# Fitting a Minibinder to a Helix-Turn-Helix Domain

A tryptophan on a strand of the target offered its backbone as a hydrogen-bonding partner, beside a helical surface rich in threonines and other polar residues. This site, on a helix-turn-helix domain protein from an unclassified Synechococcus, was paired with a 74-residue minibinder.

Target sequence: MRHDLNLLIEKSPESVSPWIPPRELARLLGVTSQTITAYRNDGRFRSSSTRAIKRGQRTDWEYHRQDAIADVRGLV

Starting binder: MGEEEFSAMLSGDDRDIAEELLDEFPSAAEARAYVRRGLLRDGASEEWAAKQAAFFARLWRRVLRERRRARRRR

This is the structural model for those sequences.
Amino acid sequence: MRHDLNLLIEKSPESVSPWIPPRELARLLGVTSQTITAYRNDGRFRSSSTRAIKRGQRTDWEYHRQDAIADVRGLV
Amino acid sequence: MGEEEFSAMLSGDDRDIAEELLDEFPSAAEARAYVRRGLLRDGASEEWAAKQAAFFARLWRRVLRERRRARRRR
């Protein structure tokens, strides 16, 4: 698995929201988006690592980049 | 689990995944097998992979039903 994000975010810290959609989290962890849903359904993420965003009648999940990765990897 | 409880659990991202599965696979069984294989590849146990694949198969059928209803209203 690739861990590219863990290596290089030293040059642009302020321009990027830490809240990312599940497709991006899946890409960073090297898994499918279905696996991200499975992790959420299994209770892998702390409440502070996720947030629900209302977009009209639709609700989407976003994940804290650092905290959600730590939750999956068991880094506390 | 009833339909209202299932609906409360869904995110829009889950629906987007199911729509992609509907476009790619002609049956819930094929979508289920694909999801199961991906979960196993990502390290899920056999039991967990089966459980989560069943979740997406149910959602696949729901999205198909919703698309059919939307087409009839047009």

All structures were modeled, so every effect on binding was a prediction rather than a measurement.

Helix 2 of the binder met the target's strand residues Arg58 to Trp61 and formed salt bridges with target Arg23, Arg40 and Arg58. Helices 3 and 4 covered the target from Val31 to Asp42. Each mutant was made from, and compared with, the best design so far, called the template.

## The three contacting helices

The first mutant had histidine in place of Asp13 in binder helix 2. The aspartate had rested against target Pro22 and hydrogen-bonded to the backbone of target Trp61, close to the like charge of target Asp60. With histidine installed, the binder was predicted to be far inferior. It could not be placed reliably on the target, perhaps because a rigid ring could not make that backbone bond in the space available.

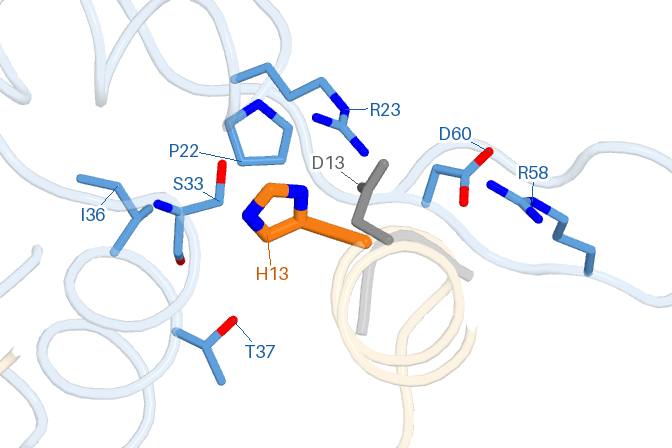
Histidine (orange) in place of binder Asp13 (gray), with target residues including Pro22 and Asp60 in blue. Here and below, any dashes link polar atoms that lie close in one sampled model; the text counts only contacts that most of the models share.

In helix 4, tyrosine was put in place of Gln52, which had touched target Ala38 and hydrogen-bonded to target Asn41. The mutation left predicted affinity about the same, and the template was kept. The ring settled on target Gln34 and Thr37, while binder Phe56 lost both those contacts and binder Asp14 lost its salt bridge. Gains and losses apparently canceled.

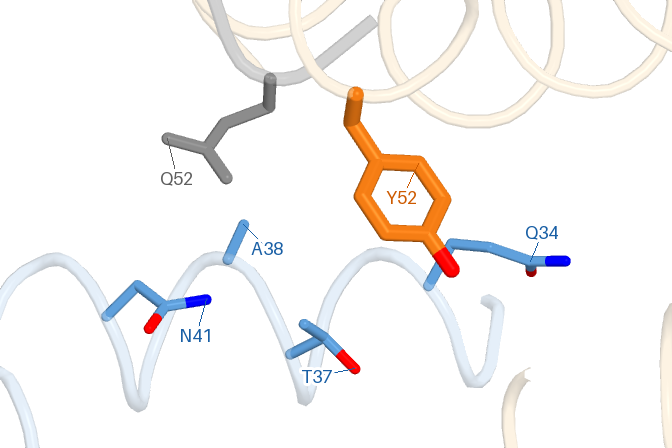
Tyrosine in place of binder Gln52, with target Gln34, Thr37, Ala38 and Asn41.

Helix 3 received histidine in place of Leu39, which had lain against target Thr35. Carrying histidine, the binder was expected to be much weaker than the template. No dependable binding arrangement emerged. A threonine offers a methyl group for nonpolar packing, which leucine probably matched better than a polar ring could.

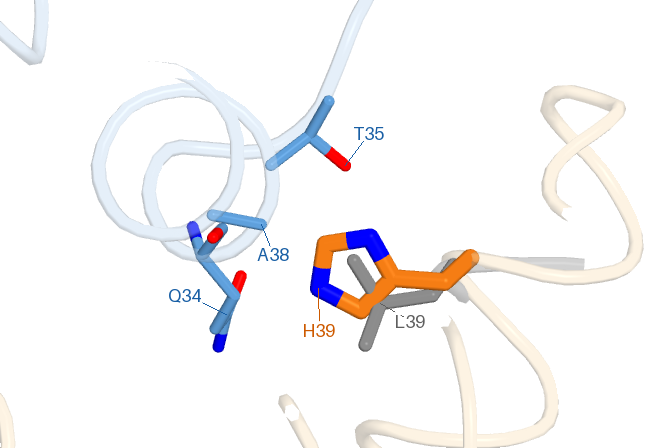
Histidine in place of binder Leu39, with target Gln34, Thr35 and Ala38.

Alanine was tried in place of Asp14, the helix 2 residue that had hydrogen-bonded to target Thr37 and paired with target Arg40. With alanine installed, the binder proved far inferior in the models. Its position on the target became uncertain. A methyl group supplies neither charge nor hydrogen bonds, so the carboxylate had probably served as an anchor.

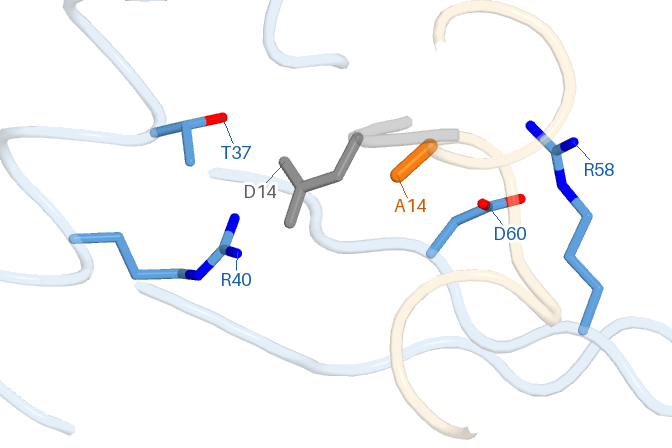
Alanine in place of binder Asp14, with target Thr37 and Arg40.

Another mutant had alanine in place of Phe56, whose ring had reached from helix 4 to cover target Gln34 and Thr37. The mutation severely compromised predicted affinity. Modeling gave no trustworthy complex, suggesting that the ring had filled space that alanine left empty.

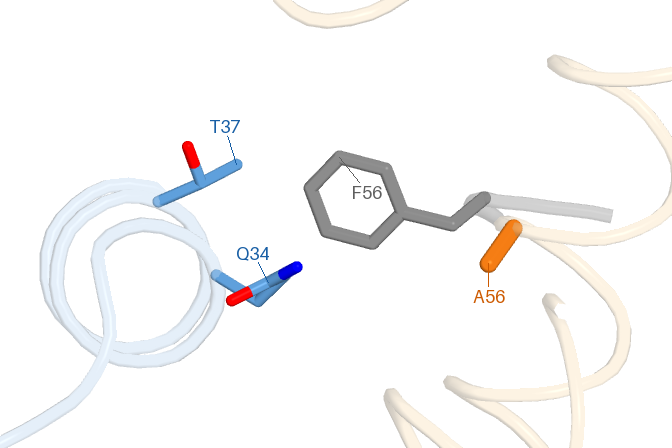
Alanine in place of binder Phe56, with target Gln34 and Thr37.

Two turns earlier in helix 4, isoleucine was put in place of Trp48, which had leaned on target Ala38 and Asp42. Carrying isoleucine, the binder was predicted to be stronger, and it became the template. The new side chain only grazed target Asp42, so the contacts did not explain the gain.

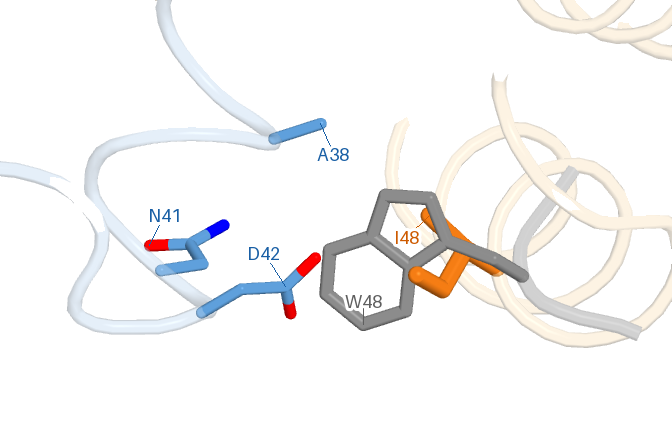
Isoleucine in place of binder Trp48, with target Ala38, Asn41 and Asp42.

Serine was then tried in place of Asp13. In this template the aspartate had touched target Pro22 and Asp60, bonded to the latter through its own backbone, and kept its bond to the target's Trp61 backbone. With serine installed, the binder was computed to be far inferior. No reliable placement was found. Serine removed the charge repulsion but was probably too short to bridge these partners.

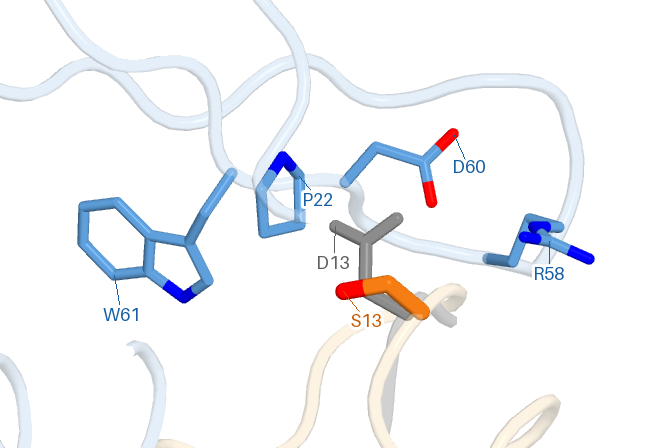
Serine in place of binder Asp13, with target Pro22, Asp60 and Trp61.

The next mutant had serine in place of Leu39, the helix 3 neighbor of target Thr35. The mutation sharply reduced predicted affinity, and the binder found no convincing position. Since a small polar residue fared as poorly as a large one, this spot appeared to need nonpolar bulk.

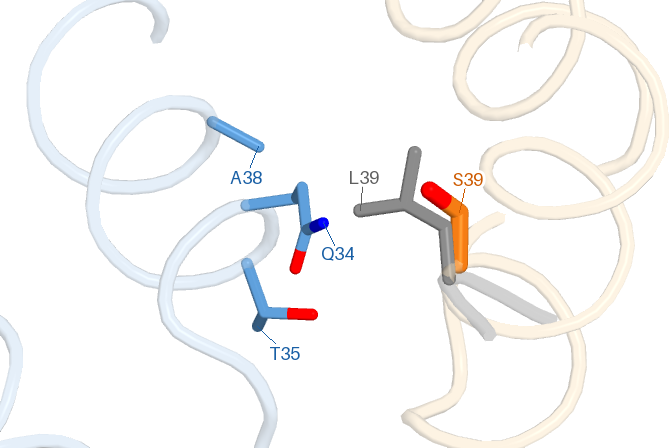
Serine in place of binder Leu39, with target Gln34, Thr35 and Ala38.

## The binder's first loop and helix 3

In the loop before helix 2, valine was put in place of Leu10, which had made no lasting contact with the target. Carrying valine, the binder was predicted to be much stronger, and the mutation joined Ile48 in the template. Valine made no lasting contact either, leaving the gain without a direct explanation. Its beta-branched side chain may have restrained the loop and helped position helix 2.

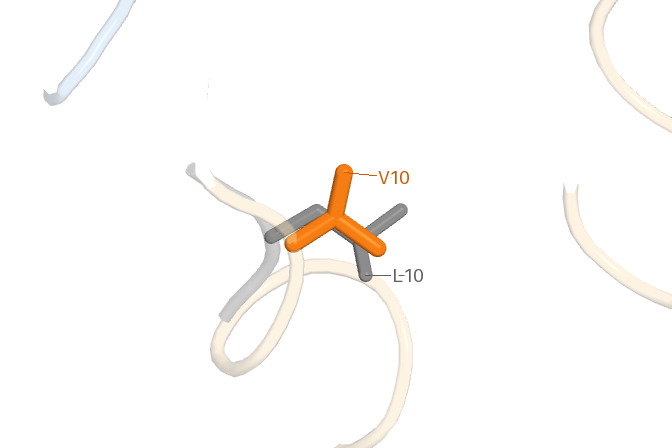
Valine in place of binder Leu10, with no target residue near enough to be drawn.

Helix 3 next received tyrosine in place of Val35, which had sat against target Gln34. With tyrosine installed, the binder was expected to be far inferior. It adopted a different orientation, with the tyrosine touching target Val31 and hydrogen-bonding to the target's Thr35 and Thr32 backbone. The ring was probably too large for the original fit, and the new bonds did not appear to compensate.

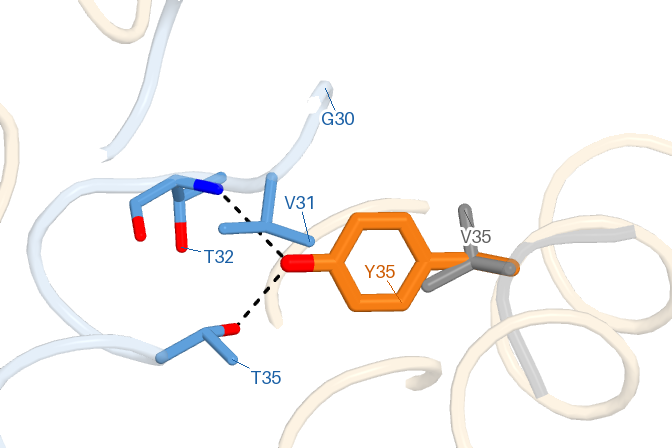
Tyrosine in place of binder Val35, with target Val31, Thr32 and Thr35.

Back in the loop, threonine was tried in place of Ser11, which had only brushed target Arg40, Thr59 and Trp61. The mutation compromised predicted affinity. Threonine packed against target Trp61, an added contact that did not account for the loss. Branching here may have disturbed the shape of the loop.

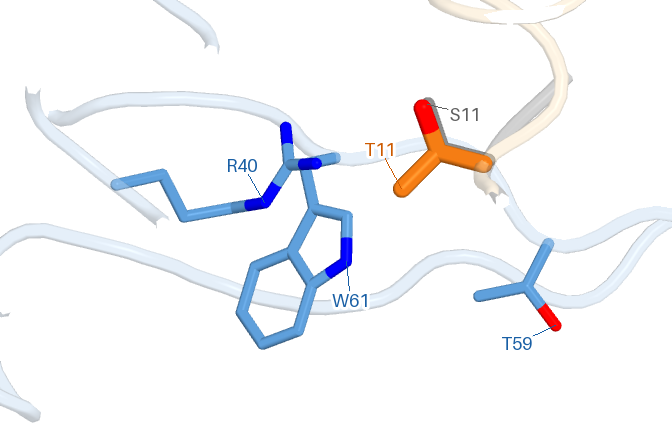
Threonine in place of binder Ser11, with target Arg40, Thr59 and Trp61.

Tyrosine was put in place of the binder's own Asp42, in helix 3. The aspartate had nestled against target Val31 and Thr35 and hydrogen-bonded to target Thr32 and Thr35, including the Thr32 backbone. Carrying tyrosine, the binder was modeled as much weaker than the template. No well-defined complex resulted. A compact carboxylate can accept several hydrogen bonds at the start of a target helix, an arrangement that tyrosine presumably could not reproduce.

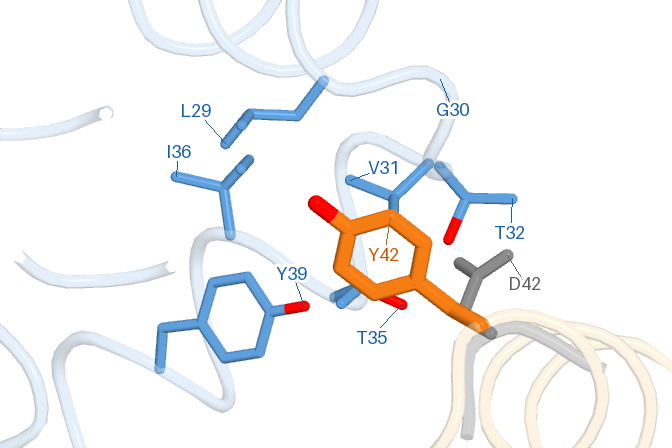
Tyrosine in place of binder Asp42, with target Val31, Thr32 and Thr35.

## The target's strand and the surface around its Gln34

In helix 2, glutamine was tried in place of Asp13, which had still lain against target Pro22, near target Asp60, and bonded to the target's Trp61 backbone. With glutamine installed, the binder proved superior in the models and became the template. Glutamine kept the Pro22 and Trp61 contacts and packed against Asp60, although the backbone bond to that residue was lost. The backbone of binder Met9 also gained a hydrogen bond to target Arg40. A flexible, neutral amide probably preserved reach and bonding while relieving repulsion.

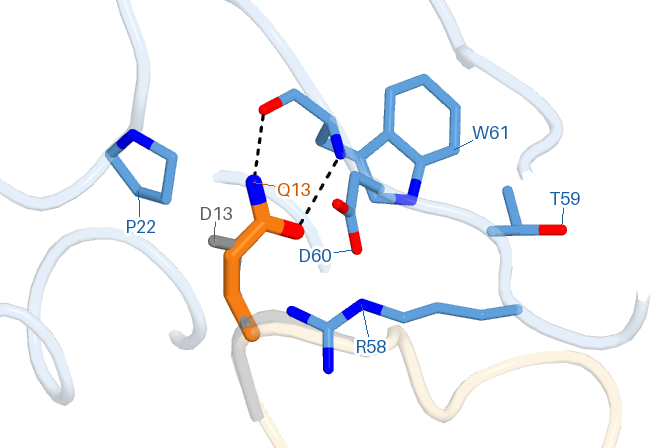
Glutamine in place of binder Asp13, with target Pro22, Asp60 and Trp61.

Helix 4 received glutamate in place of Phe56, which had spanned target Gln34 and Thr37. The mutation lowered predicted affinity. Glutamate touched only Gln34, and binder Asp14 also stopped packing against target Thr37. A slender, charged chain seemed to replace only part of the ring's surface.

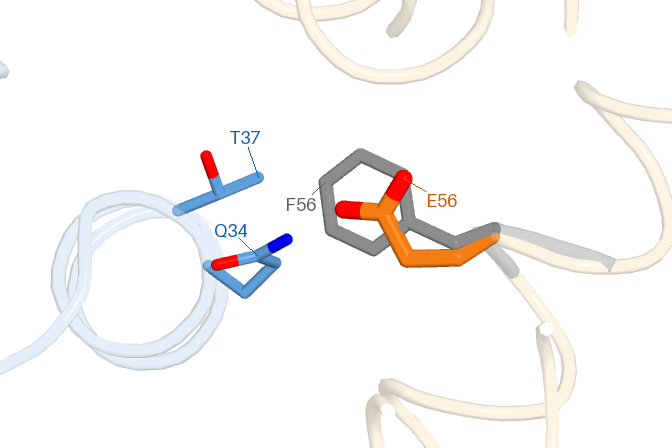
Glutamate in place of binder Phe56, with target Gln34 and Thr37.

In helix 3, threonine was put in place of Val35, a packing partner of target Gln34. Carrying threonine, the binder was predicted to differ little from the template, which was retained. The Gln34 contact survived, probably because threonine and valine share a shape. A salt bridge from binder Lys51 to target Asp42 disappeared without evident cost.

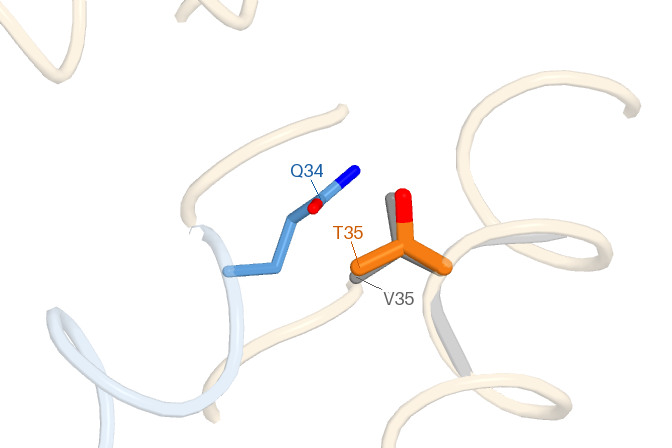
Threonine in place of binder Val35, with target Gln34.

Histidine was tried in place of Phe56, the binder's ring over target Gln34 and Thr37. With histidine installed, the binder was computed to be inferior. Histidine reached only Gln34. The binder also lost its Met9 bond to target Arg40, its Asp14 packing against target Thr37 and its Lys51 salt bridge. A smaller, more polar ring apparently supported the interface less well.

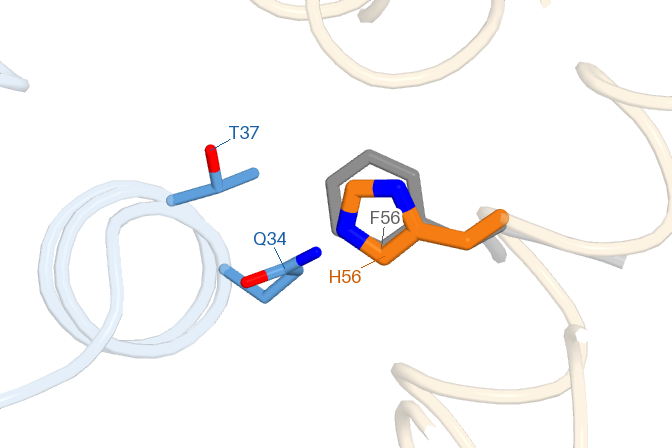
Histidine in place of binder Phe56, with target Gln34 and Thr37.

## The interface as a whole

The best design carried valine in place of Leu10, glutamine in place of Asp13 and isoleucine in place of Trp48. It was predicted to bind far better than the starting design, with a confidently modeled interface.

Final binder: MGEEEFSAMVSGQDRDIAEELLDEFPSAAEARAYVRRGLLRDGASEEIAAKQAAFFARLWRRVLRERRRARRRR

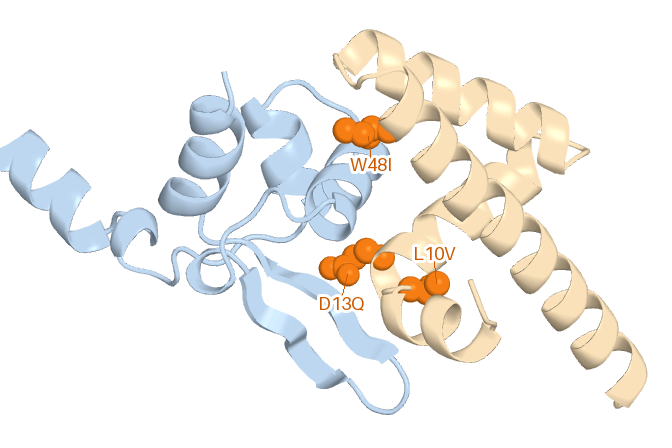
The final complex, with the target pale blue, the binder pale orange and the side chains that differ from the start as orange spheres.

The predictions favored a binder with well-fitted polar anchors: glutamine at position 13 against the target's strand, aspartate at 14 for target Thr37 and Arg40, and aspartate at 42 for target Thr32 and Thr35. Backbone bonds from binder Gly12 and salt bridges from binder Asp16 and Glu20 accompanied these, although those positions were never varied.

For packing, the models preferred leucine at binder position 39 against target Thr35, phenylalanine at 56 across target Gln34 and Thr37, and a small branched residue at 35. Isoleucine was favored over tryptophan at 48, and the loop did best with valine at 10 and serine at 11.

The predictions argued against histidine or serine at binder positions 13 and 39, tyrosine at 35 or 42, alanine at 14, threonine at 11, and smaller or more polar residues at 56. Overall, they favored side chains of the appropriate size and polarity over those that merely added contacts.